Nanobody variants against a halobacterial DUF192 protein

The nanobody covers a patch of strands and loops on a DUF192 domain-containing protein from Halobacteria, where valines and prolines lie among acidic side chains.

Target sequence: MPRIVHDGGGGDDADARVLATDVTVADSFLARARGLMFRRSFPDGSALVFPFDGAAPRTLHMVCVPFDIDAVWLRGGRVERVARLSAWTGLGRAAADVVIELPAGAADGVRAGDTVRVEDG

Starting nanobody: QLQLVESGGGLVQAGGSMRLSCAASRNIKNDLVGWHRQAPGKQRELVAKIWFDFTNYADSVKGRFTISRDNTKNTVYLQMNSLKVEDTAVYYCAARDLNEVPKYWGQGTQVTVSS

Folding the sequences together gives this model.
């Protein structure tokens, strides 16, 4: 089962921390945020991963998403952007070849330039 | 640094079945692996993809094609059933580690469906 791991920020190595262990994949054939639309909640420990064929601008919008999320845009495992997106109205965009959506708060401490990996758990 | 070799293509009558194989030169258990196809005069299109236990299919092949893999053989398969003439194409395997930038492609295998 895949899990999402953050290698800790800063120049010194810190213990890696697990951001999610209940990972699902969003179908990138359709709208980017569609997998969370009309859901009632987003459980702690969950993640939704959007893999793409290559890096390009990826826009997330929170239409029909009734809760806040944390979003992480990755390029080759490096954080391009991390943002809290507000319920209903949130909007975010960055270049990415993978986007990860997490429950609000799950990406606390993740910064642009950090390593975030998807790995076998 | 990843080599992908497709095999299993050939000529088949409409309504028939065929299984394609994509053999990898290293372990691909963490890779997102996809089958793509390109018909003459058309753009390459994604047909099916697999990452761990997650699979996704183009609408045109849902219910007819099945992607699977055997990690002990570093091989991904595309089982194609109920084949149609419009499935005629060169089929390519592609793989990438989602934690890395590079994507790798095989050289392709021809599938020809005759009526």
């Amino acid at each position: 089962m895949p899990r999402i791991v953050h290698d800790g920020g800063g120049g010194d190595d810190a213990d890696a921390r697990v951001l999610a262990t209940d990972v699902t994949v969003a179908d990138s054939f359709l709208a980017r945020a569609r997998g969370l639309m009309f859901r009632r909640s987003f459980p702690d420990g969950s993640a939704l991963v959007f893999p793409f064929d290559g890096a390009a601008p990826r826009t997330l919008h929170m239409v029909c998403v009734p809760f806040d999320i944390d979003a992480v845009w990755l390029r080759g495992g490096r954080v391009e952007r991390v943002a809290r997106l507000s319920a209903w109205t949130g909007l975010g965009r960055a270049a990415a070849d993978v986007v990860i959506e997490l429950p609000a708060g799950a990406a606390d401490g993740v910064r642009a330039g950090d390593t975030v990996r998807v790995e076998d758990g | 640094q990843l080599q992908l070799v497709e095999s299993g293509g050939g000529l088949v009558q409409a309504g028939g079945s065929m299984r394609l194989s994509c053999a990898a030169s290293r372990n691909i258990k963490n890779d997102l692996v996809g089958w793509h196809r390109q018909a003459p005069g058309k753009q390459r299109e994604l047909v099916a993809k697999i990452w761990f236990d997650f699979t996704n299919y183009a609408d045109s092949v849902k219910g007819r094609f099945t992607i699977s893999r055997d990690n002990t053989k570093n091989t991904v398969y595309l089982q194609m059933n109920s084949l149609k003439v419009e499935d005629t194409a060169v089929y390519y395997c592609a793989a990438r580690d989602l934690n890395e930038v590079p994507k790798y492609w095989g050289q392709g295998t021809q599938v020809t469906v005759s009526s």

All structures and outcomes here are computed, and none has been confirmed by experiment. Residues are numbered sequentially along each chain, without an antibody scheme. Each round edits the reference, meaning the best binder so far.

1. Problem: Binder K29 in CDR1 grazes target D120, while R96 in CDR3 forms a salt bridge with target D97 and a hydrogen bond to the target's F52 backbone. What is the likely effect of K29G/R96Y? Solution: A large loss in predicted binding. No reliable pose emerges. Losing the arginine's bonds may be responsible, but this round cannot separate the edits.

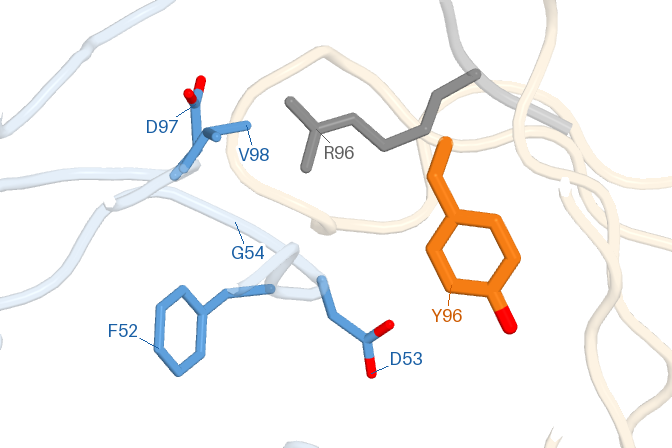
R96Y is overlaid on the reference pose near target F52 and D97, with the old side chain gray, the new one orange and target residues blue. Only one of the repeated predictions is pictured each time, with dashes for its possible hydrogen bonds; the discussion ignores those that don't recur across predictions.

2. Problem: Binder N99 in CDR3 rests against target R117 and hydrogen-bonds to the V118 backbone. Does N99P make a better, worse or equivalent binder? Solution: A far worse one, by prediction. The nanobody cannot be placed confidently. Proline lacks the side-chain amide and restricts the backbone, and either could matter.

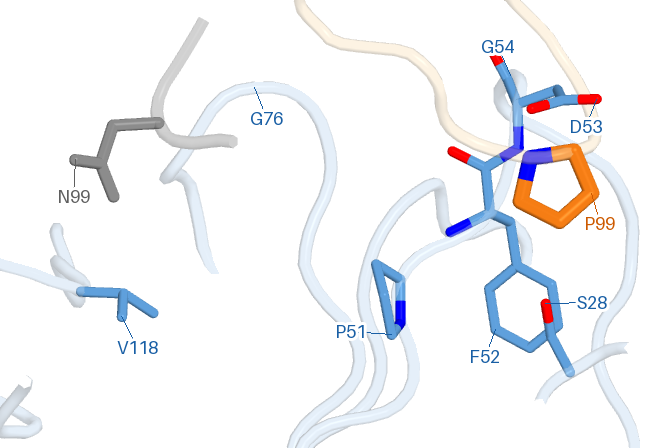
N99P is overlaid on the reference pose, with target G76 and V118.

3. Problem: Binder R96 holds target D97 and the target's F52 backbone. Is R96Y alone tolerated without loss of affinity? Solution: No, predicted affinity falls sharply. This edit suffices to leave the pose uncertain, probably because tyrosine cannot supply a positive partner for the aspartate.

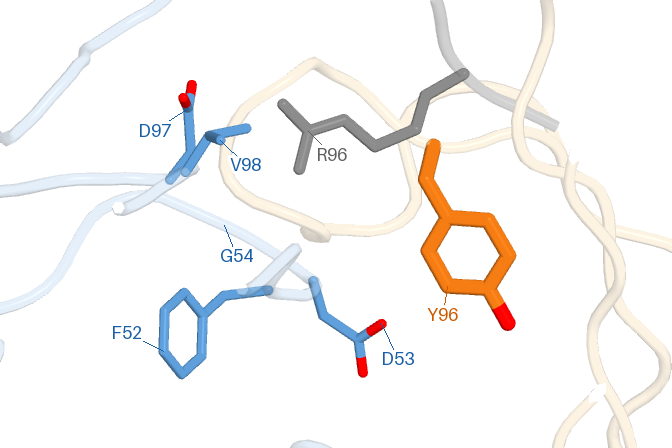
R96Y is overlaid on the reference pose, with target F52, D53 and D97.

4. Problem: In CDR2, binder F52 lies against target P2 and D120, and binder Y57 brushes target F29. After F52M/Y57F, does the nanobody bind more or less avidly? Solution: More avidly, the prediction suggests, and both edits enter the reference. The new side chains keep the same partners. Elsewhere, binder H36 and K49 gain hydrogen bonds to target D53 and the P51 backbone, respectively, and binder K62 gains a salt bridge with target D27, while binder W51 loses target V23. These polar links may explain the gain, though this round credits neither edit alone.

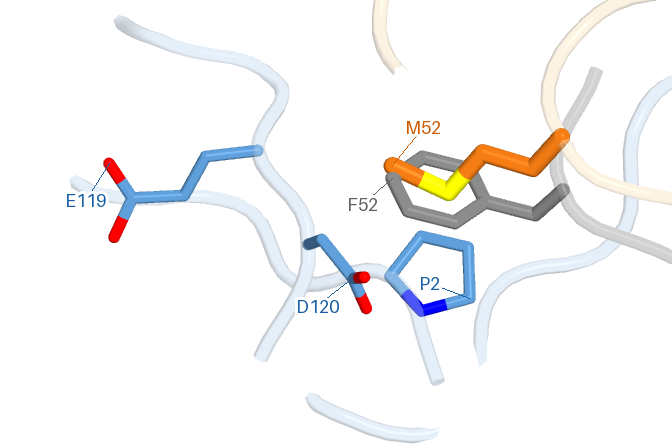
F52M is shown with target P2, E119 and D120.

5. Problem: Binder N99 contacts target R117 and the V118 backbone. Is N99S an improvement or a regression? Solution: A severe predicted regression. No dependable pose remains. Serine can form hydrogen bonds, but may be too short to make this one.

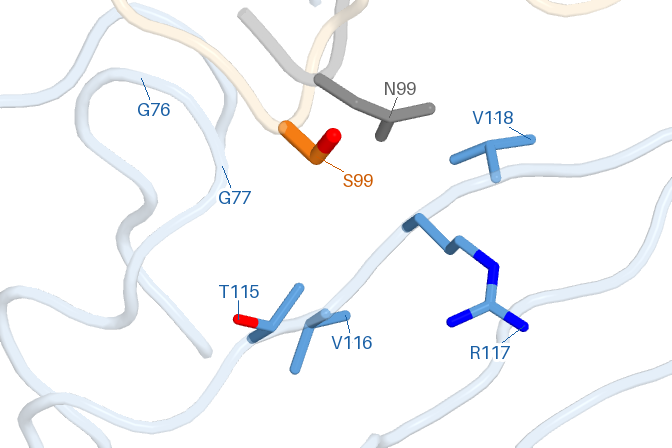
N99S is shown with target R117 and V118.

6. Problem: Binder E100 in CDR3 only skims target G76 and D97. What is E100D likely to do? Solution: Binding is expected to weaken. Aspartate also skims target G77, and binder M52 picks up target E119, but binder H36 loses its bond to target D53. That distant loss may contribute, as the local contacts explain little.

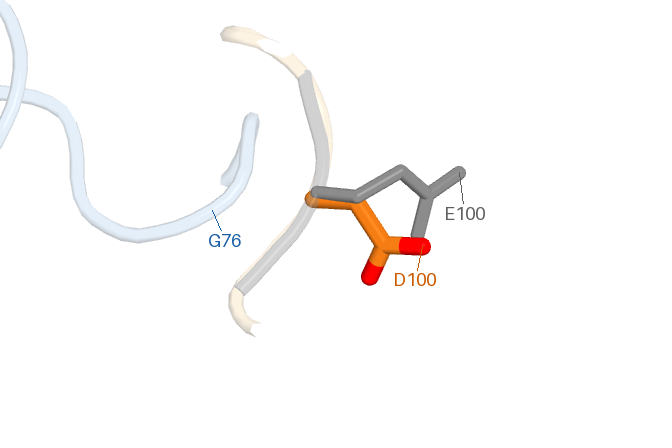
E100D is shown beside target G76.

7. Problem: Binder L98 in CDR3 nestles against target P51 and V98. Is L98D better, worse or equivalent? Solution: Far worse in the prediction. No convincing complex forms, plausibly because burying a charge against nonpolar residues is costly.

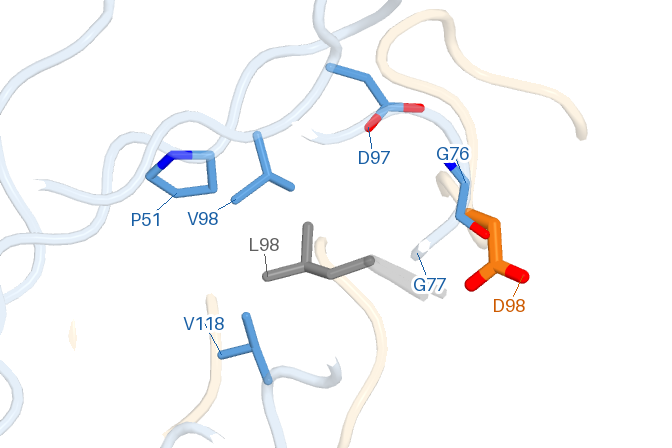
L98D is overlaid on the reference pose, with target P51, V98 and V118.

8. Problem: Binder K49 in CDR2 touches target F29 and hydrogen-bonds to target S28 and the P51 backbone. Can K49H be made without losing affinity? Solution: Yes, predicted affinity even improves, and the edit is carried forward. Histidine keeps only the S28 bond, while binder N56 gains one to the target's A26 backbone. Perhaps the shorter side chain lets CDR2 settle more comfortably.

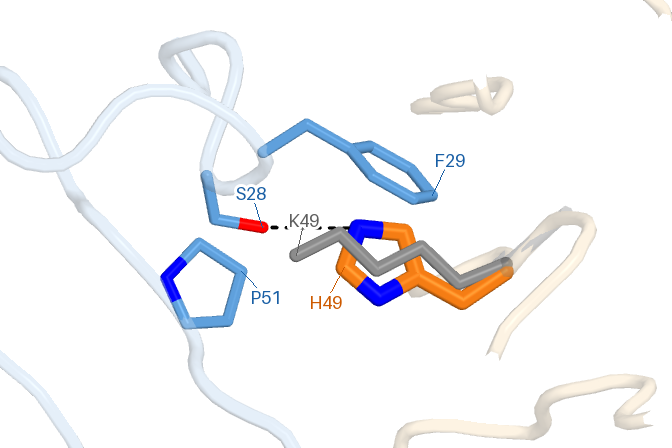
K49H is shown with target S28, F29 and P51.

9. Problem: Binder M52 now leans on target D120. Does restoring phenylalanine through M52F tighten or loosen binding? Solution: Modelled binding loosens greatly. The ring touches both target P2 and D120, so the contacts do not explain the drop. The comparison does isolate a preference for methionine, whose flexibility may suit this spot.

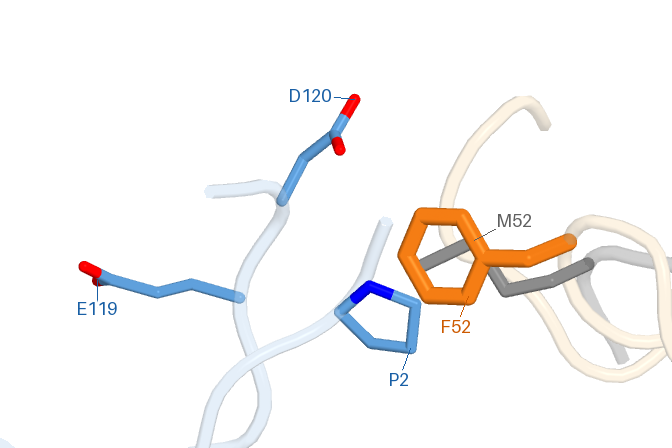
M52F is shown with target P2, E119 and D120.

10. Problem: Binder N30 in CDR1 makes glancing contact with target D120. Is N30D a step forward or back? Solution: A long step back in predicted binding. Two negative charges now sit together, and the pose shifts. Binder K29 loses the salt bridge it has with target D120 in the reference, and framework L46 moves from target F29 to D27 and S28. Repulsion is the likely trigger.

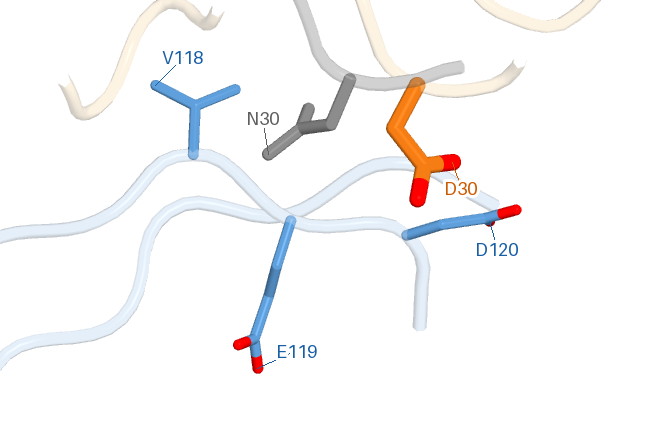
N30D is shown with target V118, E119 and D120.

11. Problem: Binder W51 in CDR2 spans target P2, V25 and V118. What effect should W51L have? Solution: A loss in predicted binding. Leucine keeps target V25 and adds P51 but gives up P2 and V118, and binder K29 loses its salt bridge. Leucine seems too small to cover this nonpolar patch.

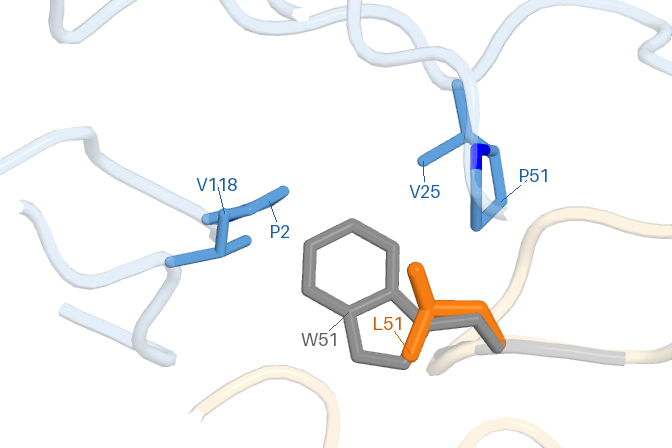
W51L is shown with target P2, V25, P51 and V118.

12. Problem: Binder N30 just reaches target D120. How does N30Y compare with the reference? Solution: It is predicted to bind far worse. Tyrosine presses against D120 and hydrogen-bonds to it, but binder K29 and K62 lose their salt bridges to target D120 and D27. Both replacements at position 30 cost the K29 bridge, suggesting that asparagine leaves its neighbor free to pair.

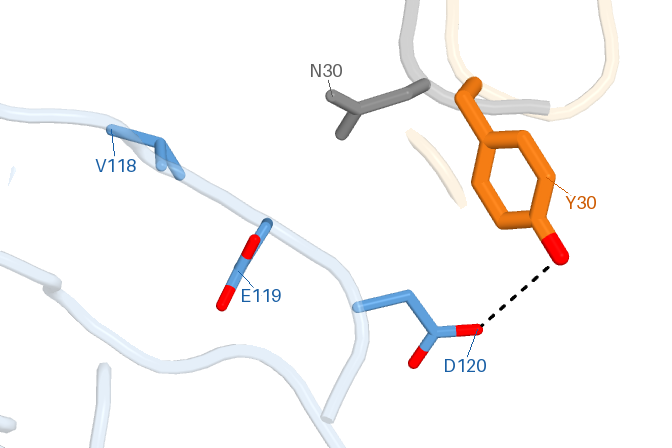
N30Y is shown with target V118, E119 and D120.

13. Problem: Binder K103 in CDR3 forms a salt bridge with target D53. Is K103H tolerated? Solution: Yes, predicted affinity is about unchanged, and the reference keeps lysine. Histidine lies against D53 and hydrogen-bonds to its backbone, and binder R96 also gains contact with D53. Together these may offset the missing bridge.

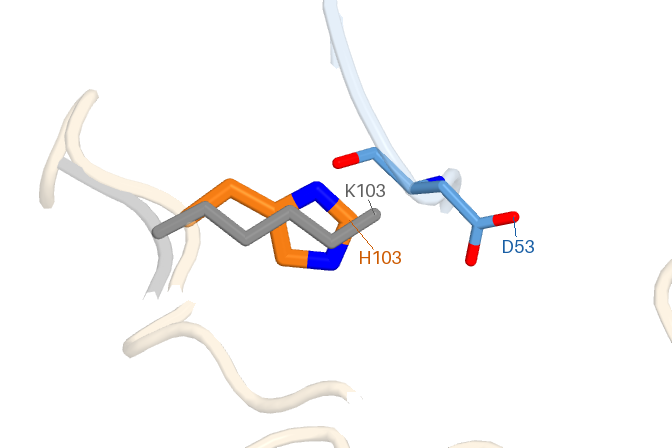
K103H is shown beside target D53.

14. Problem: Binder K103 still pairs with target D53. After K103Y, is binding more or less avid? Solution: Less avid, as modelled. Tyrosine touches D53 with neither a salt bridge nor a hydrogen bond, and binder K29 loses its bridge too. Position 103 appears to need a polar link.

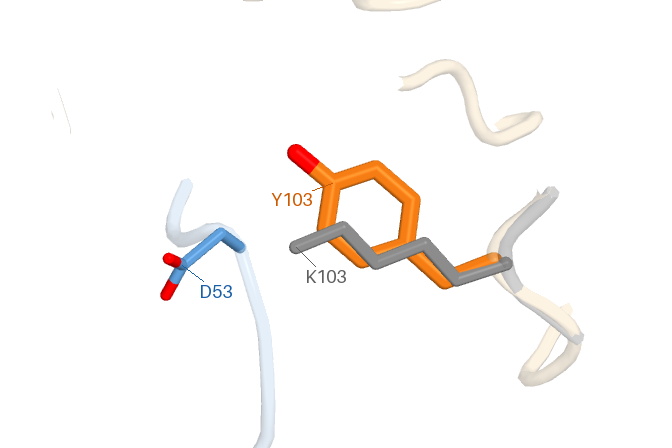
K103Y is shown beside target D53.

15. Problem: Binder N99 retains its contacts with target R117 and V118. With K49H now present, is N99S an improvement or a regression? Solution: Again a large predicted regression. The pose is unreliable, so the CDR2 edit apparently cannot compensate for the missing amide.

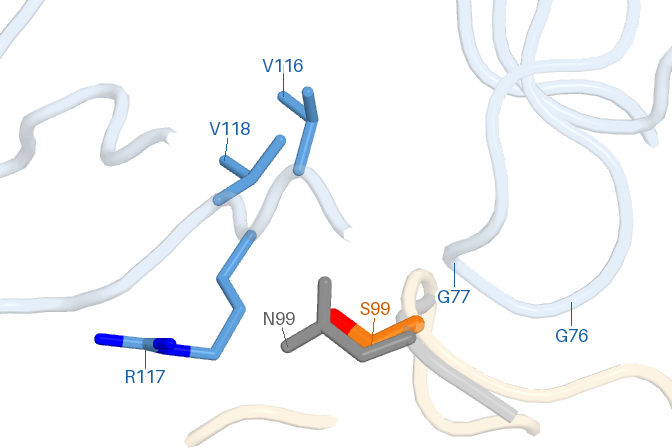
N99S is shown with target G77, R117 and V118.

16. Problem: Binder W51 covers target P2, V25 and V118, and binder K103 pairs with target D53. What is likely to follow from W51G/K103V? Solution: A steep fall in expected binding. No trustworthy pose is found. Nonpolar packing and a charge pair are removed together, so their shares in the loss are unknown.

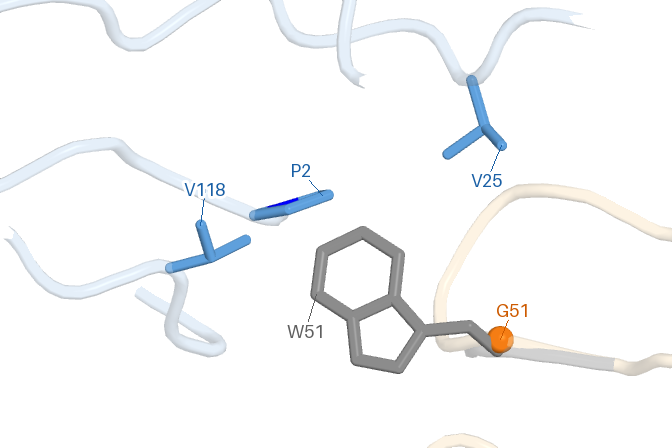
W51G is overlaid on the reference pose, with target P2, V25 and V118.

17. Problem: Binder N99 bonds to the target's V118 backbone beside R117. Is N99F better, worse or equivalent? Solution: Much worse, by prediction. As with proline and serine, placement becomes uncertain, which points to a need for asparagine's particular reach and hydrogen bonding.

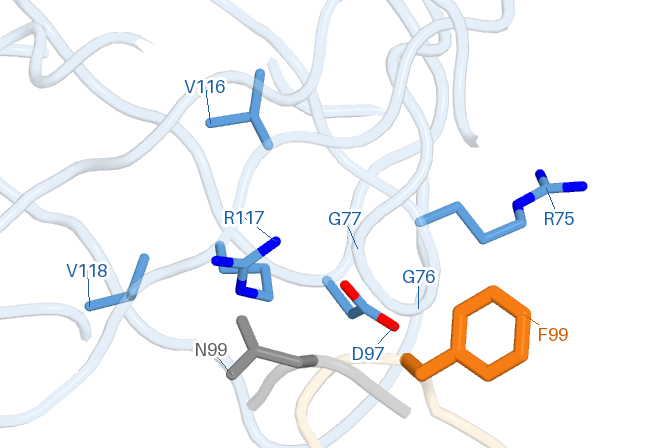
N99F is overlaid on the reference pose, with target G77, R117 and V118.

18. Problem: Binder L98 sits against target P51 and V98. Does affinity survive L98M? Solution: Yes, computed affinity rises, and this variant becomes the reference. Methionine keeps both partners and adds target V118, probably because its longer, flexible chain reaches farther while remaining nonpolar.

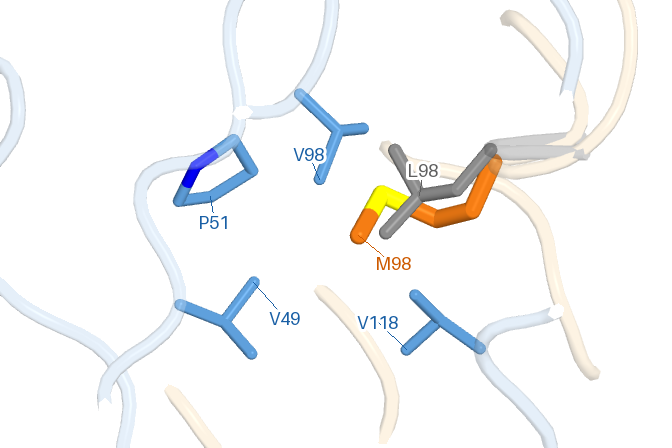
L98M is shown with target V49, P51, V98 and V118.

The best design overall carries K49H/F52M/Y57F/L98M and is predicted to bind far better than the start.

Final nanobody: QLQLVESGGGLVQAGGSMRLSCAASRNIKNDLVGWHRQAPGKQRELVAHIWMDFTNFADSVKGRFTISRDNTKNTVYLQMNSLKVEDTAVYYCAARDMNEVPKYWGQGTQVTVSS

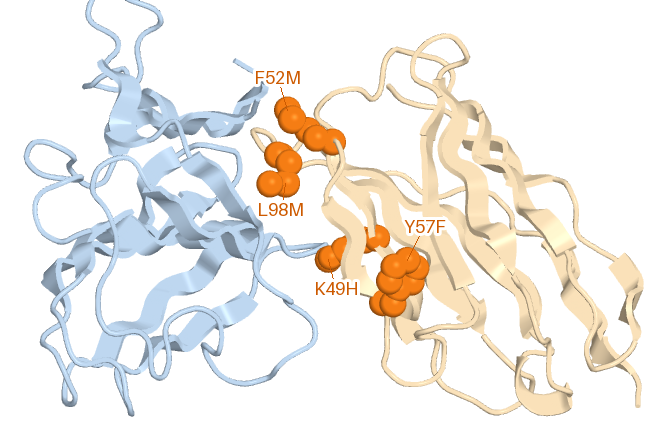
The final complex is shown with the target pale blue, the binder pale orange and side chains that differ from the start as orange spheres.

The predictions favor a binder that covers the target's prolines and valines with nonpolar side chains: tryptophan at binder position 51 and methionines at 52 and 98. Histidine is preferred to lysine at 49, while Y57F is never tested alone.

Around this core they favor specific polar partners: binder R96 for target D97, binder N99 for the target's V118 backbone, and lysine or histidine at binder position 103 for target D53. Binder K29 and K62 add salt bridges to target D120 and D27, though their own contributions are not isolated. In the binder, the predictions argue against replacing R96 or N99, shrinking W51 or E100, restoring phenylalanine at 52, placing aspartate at 30 or 98, and placing tyrosine at 30 or 103.